# Shaping a nanobody against a Roseobacteraceae serine protease

The target is a protein from Roseobacteraceae annotated as a serine protease, and the sequence used here may be a single domain of it. The binding site is mostly helical, bringing the start of the chain together with a later stretch. All structures and binding outcomes here come from computer prediction, not measurement.

Target sequence: MLNGLRAEAGLAPLSASSALEKAARRHARDMARRGFFAHSGSDGSDVMDRARRAGYRPCQIAENIAKGQRSVEEVVADWMTSPGHRRNMLNDGVRDYGMVRGDGNVWVLVLGRDGC

Starting nanobody: QVQLQESGGGLVQAGGSLRLSCAASGRVEGIFIEGWFRQAPGKEREFVAAVIVRTGSTYNADSVKGRFTISRDNAKNTVSLQMNSLKPEDTAVYYCAAITFDPKKGRFYKYWGQGTQVTVSS

This is the structural model for those sequences.
């Protein structure tokens, strides 16, 4: 659905990245295990730090988080109604993504571009 | 504003078919995404299917792939859900939902219908 919404906006599709998925999964796990909901990790890390630790070399990075949705289609559609989340998904400077649904229906989408 | 009204629910035997319709009224020109959700008694609401209006791209939940088909009549502003090979597990209230874009305000809005009951007997 993410790439379908990008195509509707005239944007290139994103590629799945195992590094960004790893960064997303670690943050989703952190939020679920430590009981918080924020872009900052429990160790003070930001999404850039987490992407680097996962082996990505980001020159651009963005993150969407959500809680409670029970499908990827629902969470992506809901992010469209939020200006900041929409801007991240429709950013034409990113090339890659990683998305996870963690415990407690915590969702993390990391968007990035490497090698610039 | 957009108002959504579902129709076509009812009682059907397992293996049967139903076609749900959702008529949109009001400021319908801004409808961007339309879809269907369902909620069975004692369960949380779940996604069923969606269509991106401008491109016609469709998405189905895994539990209904191959059995349900979402379609949209753009001239009538009506989205439909063709439900084939119905199972008792498909018994739920089915809700139409829409995401709209208001160009004057530069904002997206989410609207829900009131729901239509589908009951599949064994």
């Amino acid at each position: 659905m993410l790439n379908g919404l990008r195509a509707e906006a005239g944007l290139a599709p994103l590629s799945a990245s195992s590094a960004l998925e790893k960064a997303a999964r670690r943050h989703a796990r952190d939020m679920a295990r430590r009981g918080f909901f924020a872009h900052s990790g429990s160790d003070g890390s930001d999404v850039m730090d987490r992407a680097r630790r996962a082996g990505y070399r980001p020159c651009q990075i963005a993150e969407n988080i959500a809680k409670g949705q029970r499908s990827v289609e629902e969470v992506v559609a809901d992010w469209m109604t939020s200006p900041g989340h929409r801007r991240n998904m429709l950013n034409d400077g990113v090339r890659d993504y990683g998305m996870v649904r963690g415990d407690g229906n915590v969702w993390v989408l990391v968007l990035g571009r490497d090698g610039c | 504003q957009v108002q959504l009204q579902e129709s076509g629910g009812g009682l059907v035997q397992a293996g049967g078919s139903l076609r749900l319709s959702c008529a949109a009224s009001g400021r319908v020109e801004g409808i961007f995404i339309e879809g269907w959700f369902r909620q069975a008694p004692g369960k949380e609401r779940e996604f069923v299917a969606a269509v991106i209006v401008r491109t016609g791209s469709t998405y189905n939940a895994d539990s209904v792939k191959g059995r349900f088909t979402i379609s949209r009549d753009n001239a009538k502003n009506t989205v439909s859900l063709q439900m084939n090979s119905l199972k008792p597990e498909d018994t739920a209230v089915y809700y139409c939902a829409a995401i709209t874009f208001d160009p004057k305000k530069g904002r997206f809005y989410k609207y829900w219908g009131q729901g239509t009951q589908v009951t599949v007997s064994s």

Numbering runs sequentially along each chain, without an antibody scheme. Residues belong to the binder unless marked as the target's. Each design makes swaps in the parent, the best design so far.

## The hydrophobic contacts

We begin with I52F and I99Q. In CDR2, I52 rests against target G4, L5 and E8, while I99 in CDR3 meets target A77 and T81. Would this design be predicted to outcompete the parent?

No, it is predicted to lose badly, and the starting nanobody stays. No reliable pose emerges. A ring may crowd position 52, or polar glutamine may suit position 99 poorly.

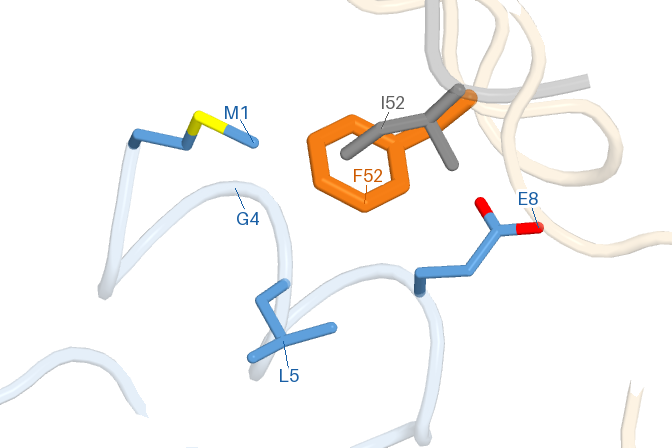
I52F is shown with the old side chain in gray, the new in orange, and target M1, G4, L5 and E8 in blue. Here and below, any dashes link polar atoms that lie close in one sampled model; the description keeps to bonds found in a majority of the models.

In CDR1, F32I replaces a ring touching target L5, E8 and M80, and I33L alters a contact with target M1 and L5. Would you anticipate a drop in predicted binding?

No, far better binding is predicted, and this becomes the parent. I32 touches only target E8 and L33 only target M1, while R54 gains a hydrogen bond to the target's A7 backbone. Other contacts disappear, including E44's salt bridge to target R70. Perhaps the slimmer loop lets CDR2 settle better, though neither swap can be credited alone.

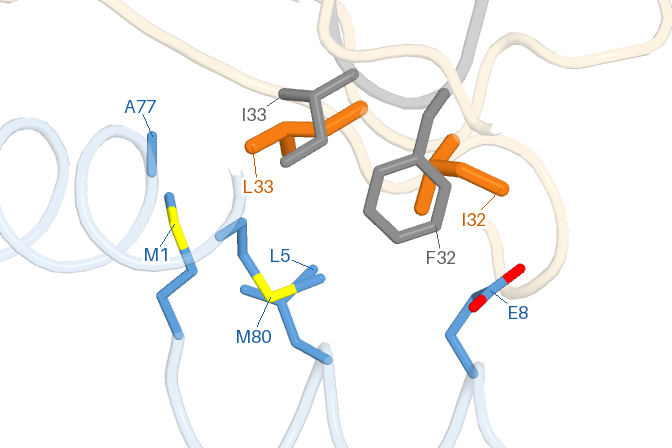
F32I and I33L appear with target M1, L5, E8, A77 and M80.

I52L changes the contact with target G4, L5 and E8, and F108Y the contact with target M80 and R86. R107E and Y109L alter CDR3 residues with little or no contact. Is this predicted to be a worse binder?

No, it is predicted to bind about the same, so the parent stays. L52 and Y108 keep the same partners, as conservative swaps often do. CDR2 gains hydrogen bonds to target E8, while I32 loses touch with it.

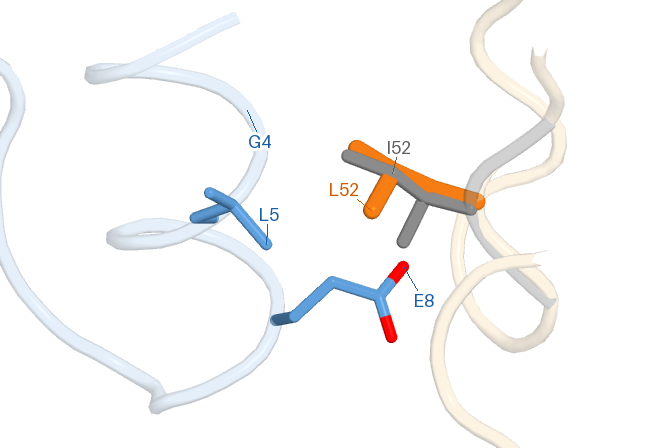
I52L is shown beside target G4, L5 and E8.

## CDR2 and CDR3 across the helices

R54 forms a salt bridge with target E8 and hydrogen bonds to the backbone there, and T55 leans on the same glutamate. F108 meets target M80 and R86, and Y109 grazes target T81. How do R54L, T55I, F108I and Y109R affect computed affinity?

Predicted affinity falls sharply, and the swaps are dropped. The binder has no convincing placement. Leucine cannot supply arginine's polar bonds, which is one possible cause.

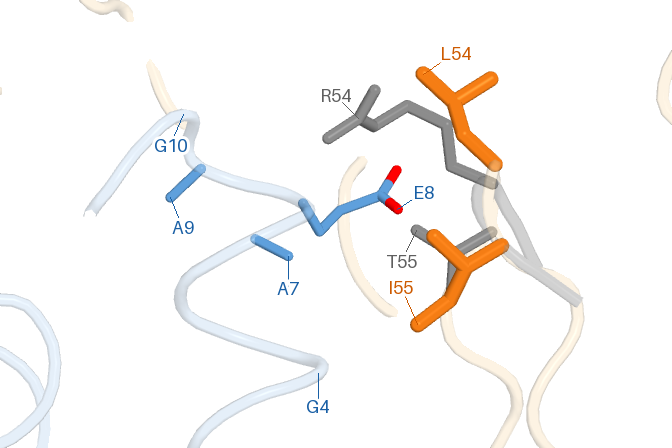
R54L and T55I appear near target A7 and E8.

I32F and R54K change residues touching target E8, Y59H changes a ring against target M1, and Y109Q a faint contact with target T81. Is modelled binding diminished?

Yes, greatly, in the prediction, and the parent stands. The pose is uncertain. Lysine keeps the charge but may not reproduce arginine's hydrogen bonding, although the other swaps could matter as much.

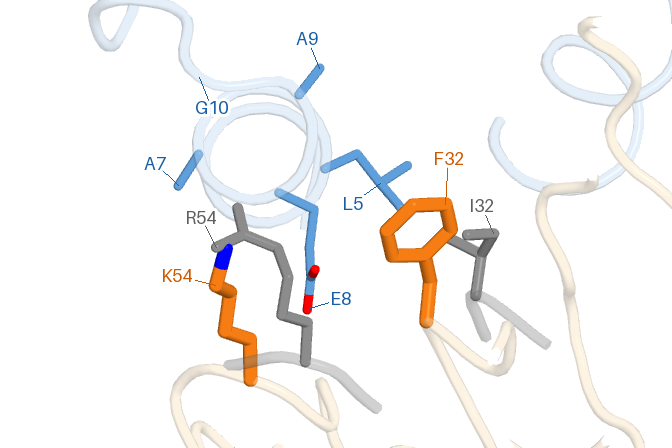
R54K and I32F are shown with target L5, A7 and E8.

V53T and R107E alter residues with no consistent hold on the target. Are they expected to make a better binder?

No, a much worse one is predicted, and it is set aside. The pose shifts and I32 leaves target E8. Neither new residue makes a steady contact, so the cause is unclear.

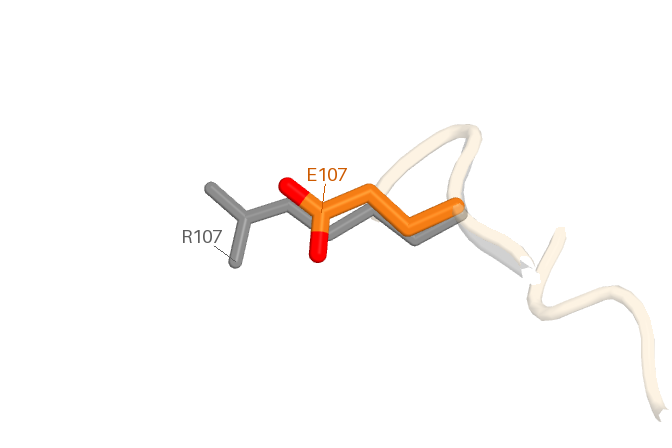
R107E is shown, with no target residue close enough to draw.

L33M, R54W, F108W and Y109L change residues that meet, respectively, target M1, A7 and E8, M80 and R86, and, faintly, T81. Would this design, as modelled, beat the parent to the target?

No, it is expected to lose heavily, and nothing is kept. No dependable pose appears. The tryptophans may be too bulky, and R54's charge is gone.

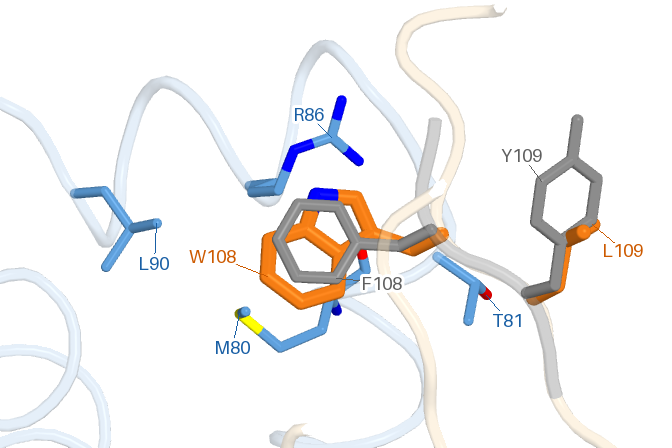
F108W and Y109L, laid onto the parent's pose, appear with target M80, T81, R86 and L90.

Y59 touches target M1, I99 brushes target A77, M80 and T81, F108 meets target M80 and R86, and K110 pairs with target D78. Is weaker binding predicted with Y59H, I99F, F108W and K110R?

Yes, far weaker binding is predicted, so the parent remains. The complex cannot be placed reliably. Enlarging both 99 and 108 might crowd the surface around target M80.

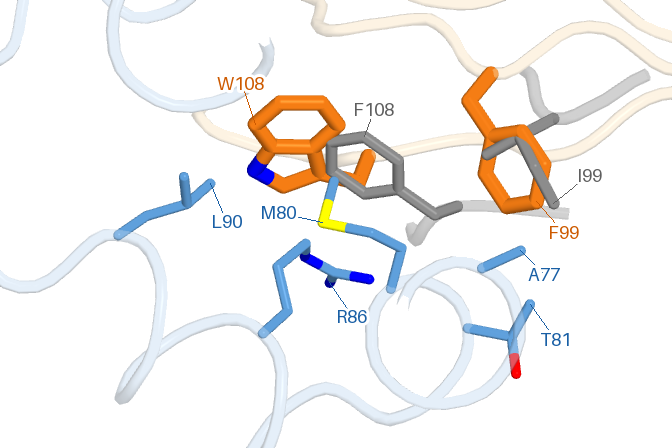
F108W and I99F are shown near target A77, M80, T81 and R86.

I52L and F108Y revisit the contacts with the target's first helix and its M80 and R86, now joined by the peripheral swaps V53T and Y109L. Is the binder predicted to be worse for it?

No, it is predicted to bind better, and all four carry forward. L52 keeps its partners, T53 grazes target E8, and Y108 rests on target R86. R54 loses its salt bridge, but it and T55 gain hydrogen bonds to target E8. Those bonds also appeared in the earlier tied design, so they cannot fully explain the gain.

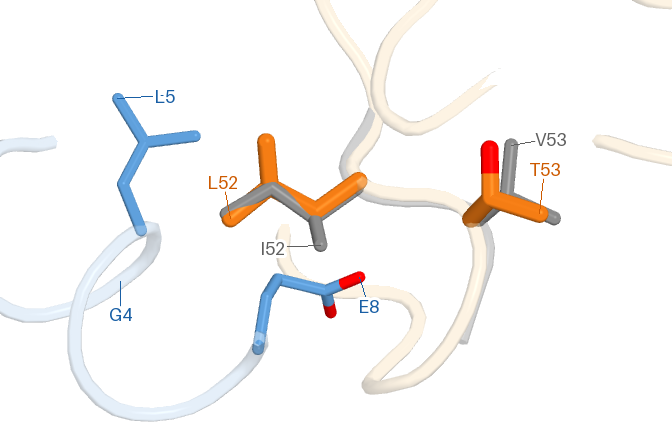
I52L and V53T appear beside target G4, L5 and E8.

## Around target E8 and T81

T55 now lies against target A7 and E8, bonding to the latter through both backbone and side chain. F101 in CDR3 has no lasting contact. What do T55A and F101L do to predicted affinity?

Computed affinity drops steeply, and both are discarded. A55 keeps the backbone bond but has no hydroxyl. R54 loses its bond to the target's E8 backbone and I99 leaves target T81, suggesting a looser fit in this pose.

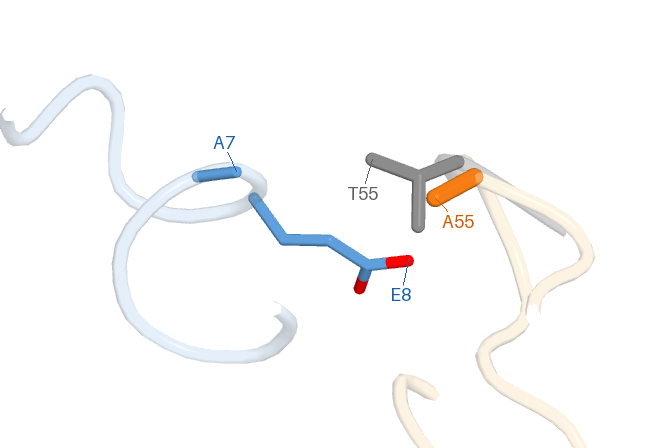
T55A is shown with target A7 and E8.

F101L and P103R both change CDR3 residues without a steady target partner. Does predicted binding suffer?

Yes, severely, as modelled, and the parent is retained. Neither new residue engages the target, though I99 again leaves target T81. The contacts explain little, but removing proline might alter the loop's shape.

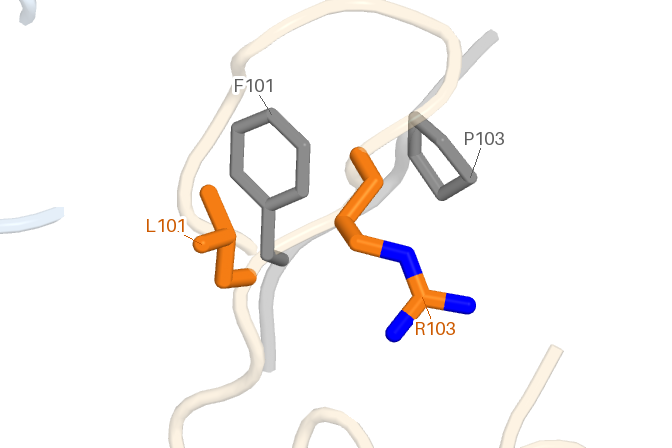
F101L and P103R are shown, with no target residue within drawing range.

R54F and T55V replace hydrogen-bonding partners of target E8. Y59Q replaces a ring against target M1 and E73, and L109I alters a glancing contact with target T81. Would this design be expected to outcompete the parent?

No, it is predicted to fall far behind and is dropped. No trustworthy pose results, possibly because the nonpolar side chains at 54 and 55 cannot make the same bonds.

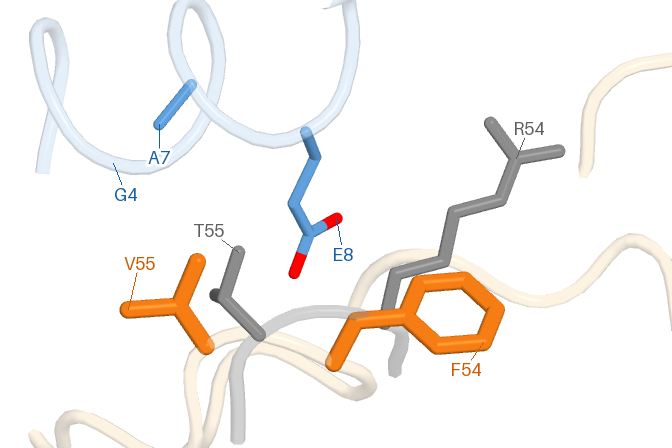
T55V and R54F appear near target G4, A7 and E8.

T55A removes the hydroxyl bonded to target E8, while R107E replaces an arginine now bonded to the target's T81 backbone. Would you anticipate a fall in predicted binding?

Yes, weaker binding is predicted, and the parent stays. A55 retains its backbone bond, E107 finds no steady partner, and I99 slips off target T81. The lost bonds seem to go uncompensated.

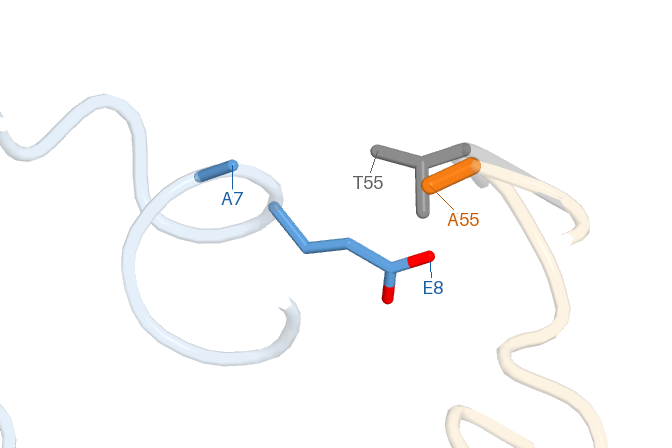
T55A appears beside target A7 and E8.

Y59I changes the contact with target M1 and E73, while I99V and R107K change contacts with target T81. G106P alters a residue with no regular partner. Is this expected to be a worse binder?

Yes, it is predicted to be far worse, and it is not kept. Its placement is unresolved. Losing the tyrosine ring or stiffening CDR3 with proline could each contribute.

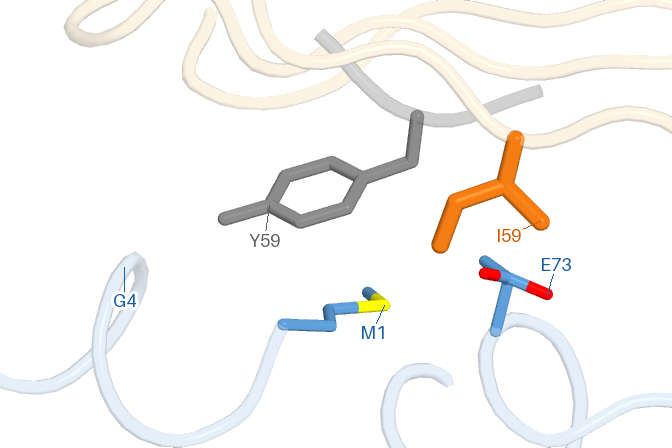
Y59I is shown with target M1, G4 and E73.

T55A again removes the hydroxyl bonded to target E8, and K110A removes the salt bridge to target D78. How does computed affinity respond?

Predicted affinity increases, and this becomes the parent. The pose shifts: A55 keeps its backbone bond, A110 skims target T81 and R86, I32 gains target E8 and A9, and L33 gains target L5. F37 leaves target E74, and E44 leaves target R70. Releasing the salt bridge may allow better CDR1 packing, but K110A is never tested alone.

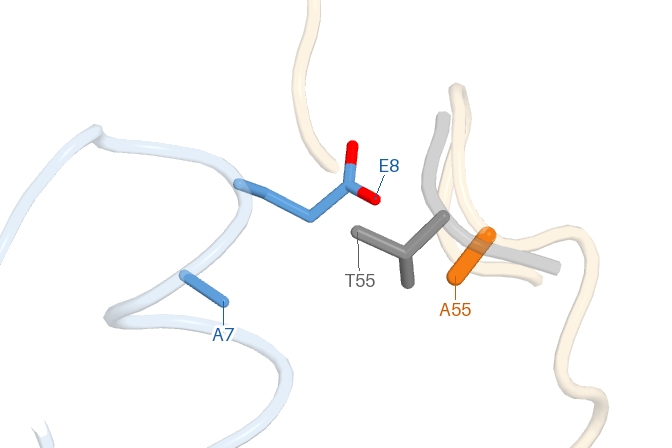
T55A is drawn next to target A7 and E8.

## The first helix and the CDR3 edge

L52N replaces the leucine against target G4, L5 and E8, and A55Y enlarges a residue whose backbone bonds to target E8. Is predicted binding diminished?

Yes, modelled binding is greatly diminished, and the parent holds. No clear pose forms. Asparagine may weaken the nonpolar packing, or tyrosine may not fit.

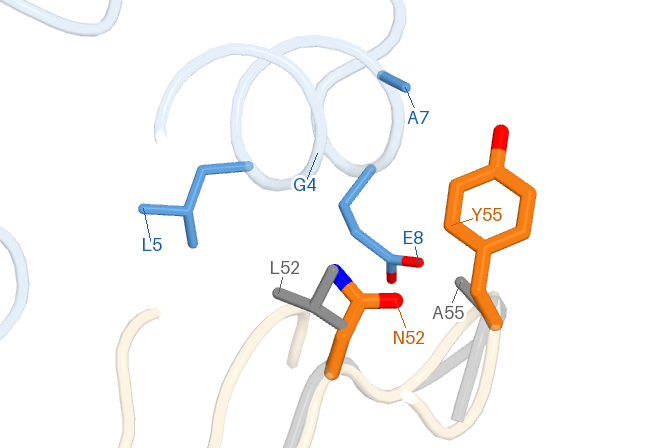
L52N and A55Y, laid onto the parent's pose, appear with target G4, L5, A7 and E8.

L52 sits on the target's first helix, and R107 lies near the like-charged target R87. Y108 touches target A9 and L90 and makes a backbone bond to target R86, which L109 grazes. Are L52F, R107F, Y108F and L109S expected to make a better binder?

No, a far worse one is predicted, and none is kept. F52 and F108 still contact the site, but I32 loses target A9, and L33 loses target L5 and M80. Poorer CDR1 packing may outweigh any relief of charge repulsion.

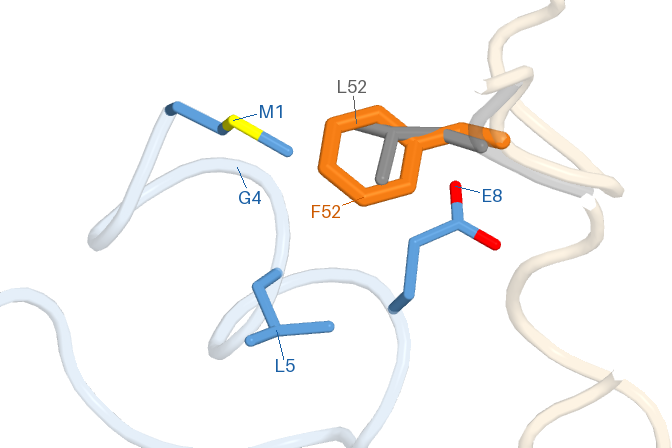
L52F is shown with target M1, G4, L5 and E8.

F101L and K104R change CDR3 residues lacking persistent contacts. Would this design be predicted to outcompete the parent?

Plausibly not; they look evenly matched in the prediction, so the parent stays. Neither new residue takes hold, and I32 loses target A9. Leucine at 101 thus seems tolerable in this setting.

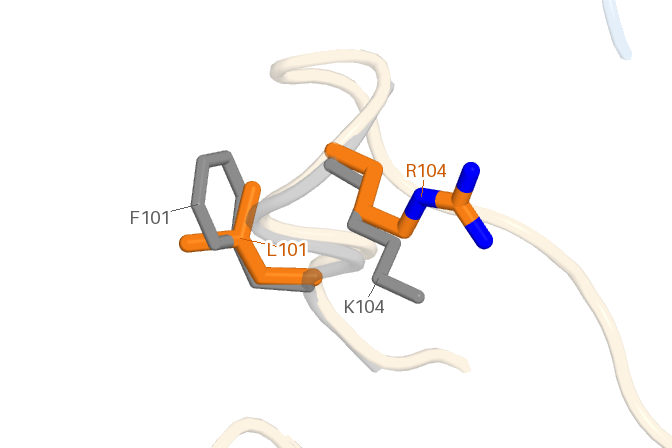
F101L and K104R are shown, with no target residue near enough to include.

## The interface as a whole

The best design carries F32I, I33L, I52L, V53T, T55A, F108Y, Y109L and K110A. It is predicted to bind far better than the starting nanobody, with a confidently modelled interface.

Final nanobody: QVQLQESGGGLVQAGGSLRLSCAASGRVEGIILEGWFRQAPGKEREFVAAVLTRAGSTYNADSVKGRFTISRDNAKNTVSLQMNSLKPEDTAVYYCAAITFDPKKGRYLAYWGQGTQVTVSS

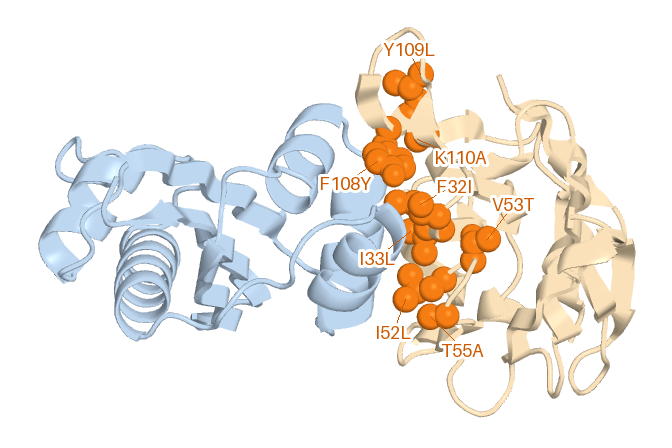
The final complex shows the target in pale blue, the binder in pale orange, and side chains that differ from the start as orange spheres.

The predictions favor medium-sized aliphatic side chains at binder positions 32, 33 and 52, packed along the target's first helix. Beside them, the backbone of residues 53 to 55 hydrogen-bonds to target E8. The predictions also favor keeping arginine at 54, tyrosine at 59 against target M1 and E73, and isoleucine at 99 against target M80 and R86. Every design replacing one of these three lacks a reliable pose, though always with other swaps present.

Position 108 appears to suit tyrosine or phenylalanine, and the framework aromatics F37, F47 and W112 cover the target helix from E73 to T81. Alanine at 55 is favored only alongside alanine at 110, where the salt bridge to target D78 appears dispensable.

The predictions argue against combinations that put aromatic rings at 52, 54, 55 or 99, polar amides at 52 or 99, or tryptophan at 108. Because the swaps come in groups and the pose can move, each preference needs checking again in a new parent.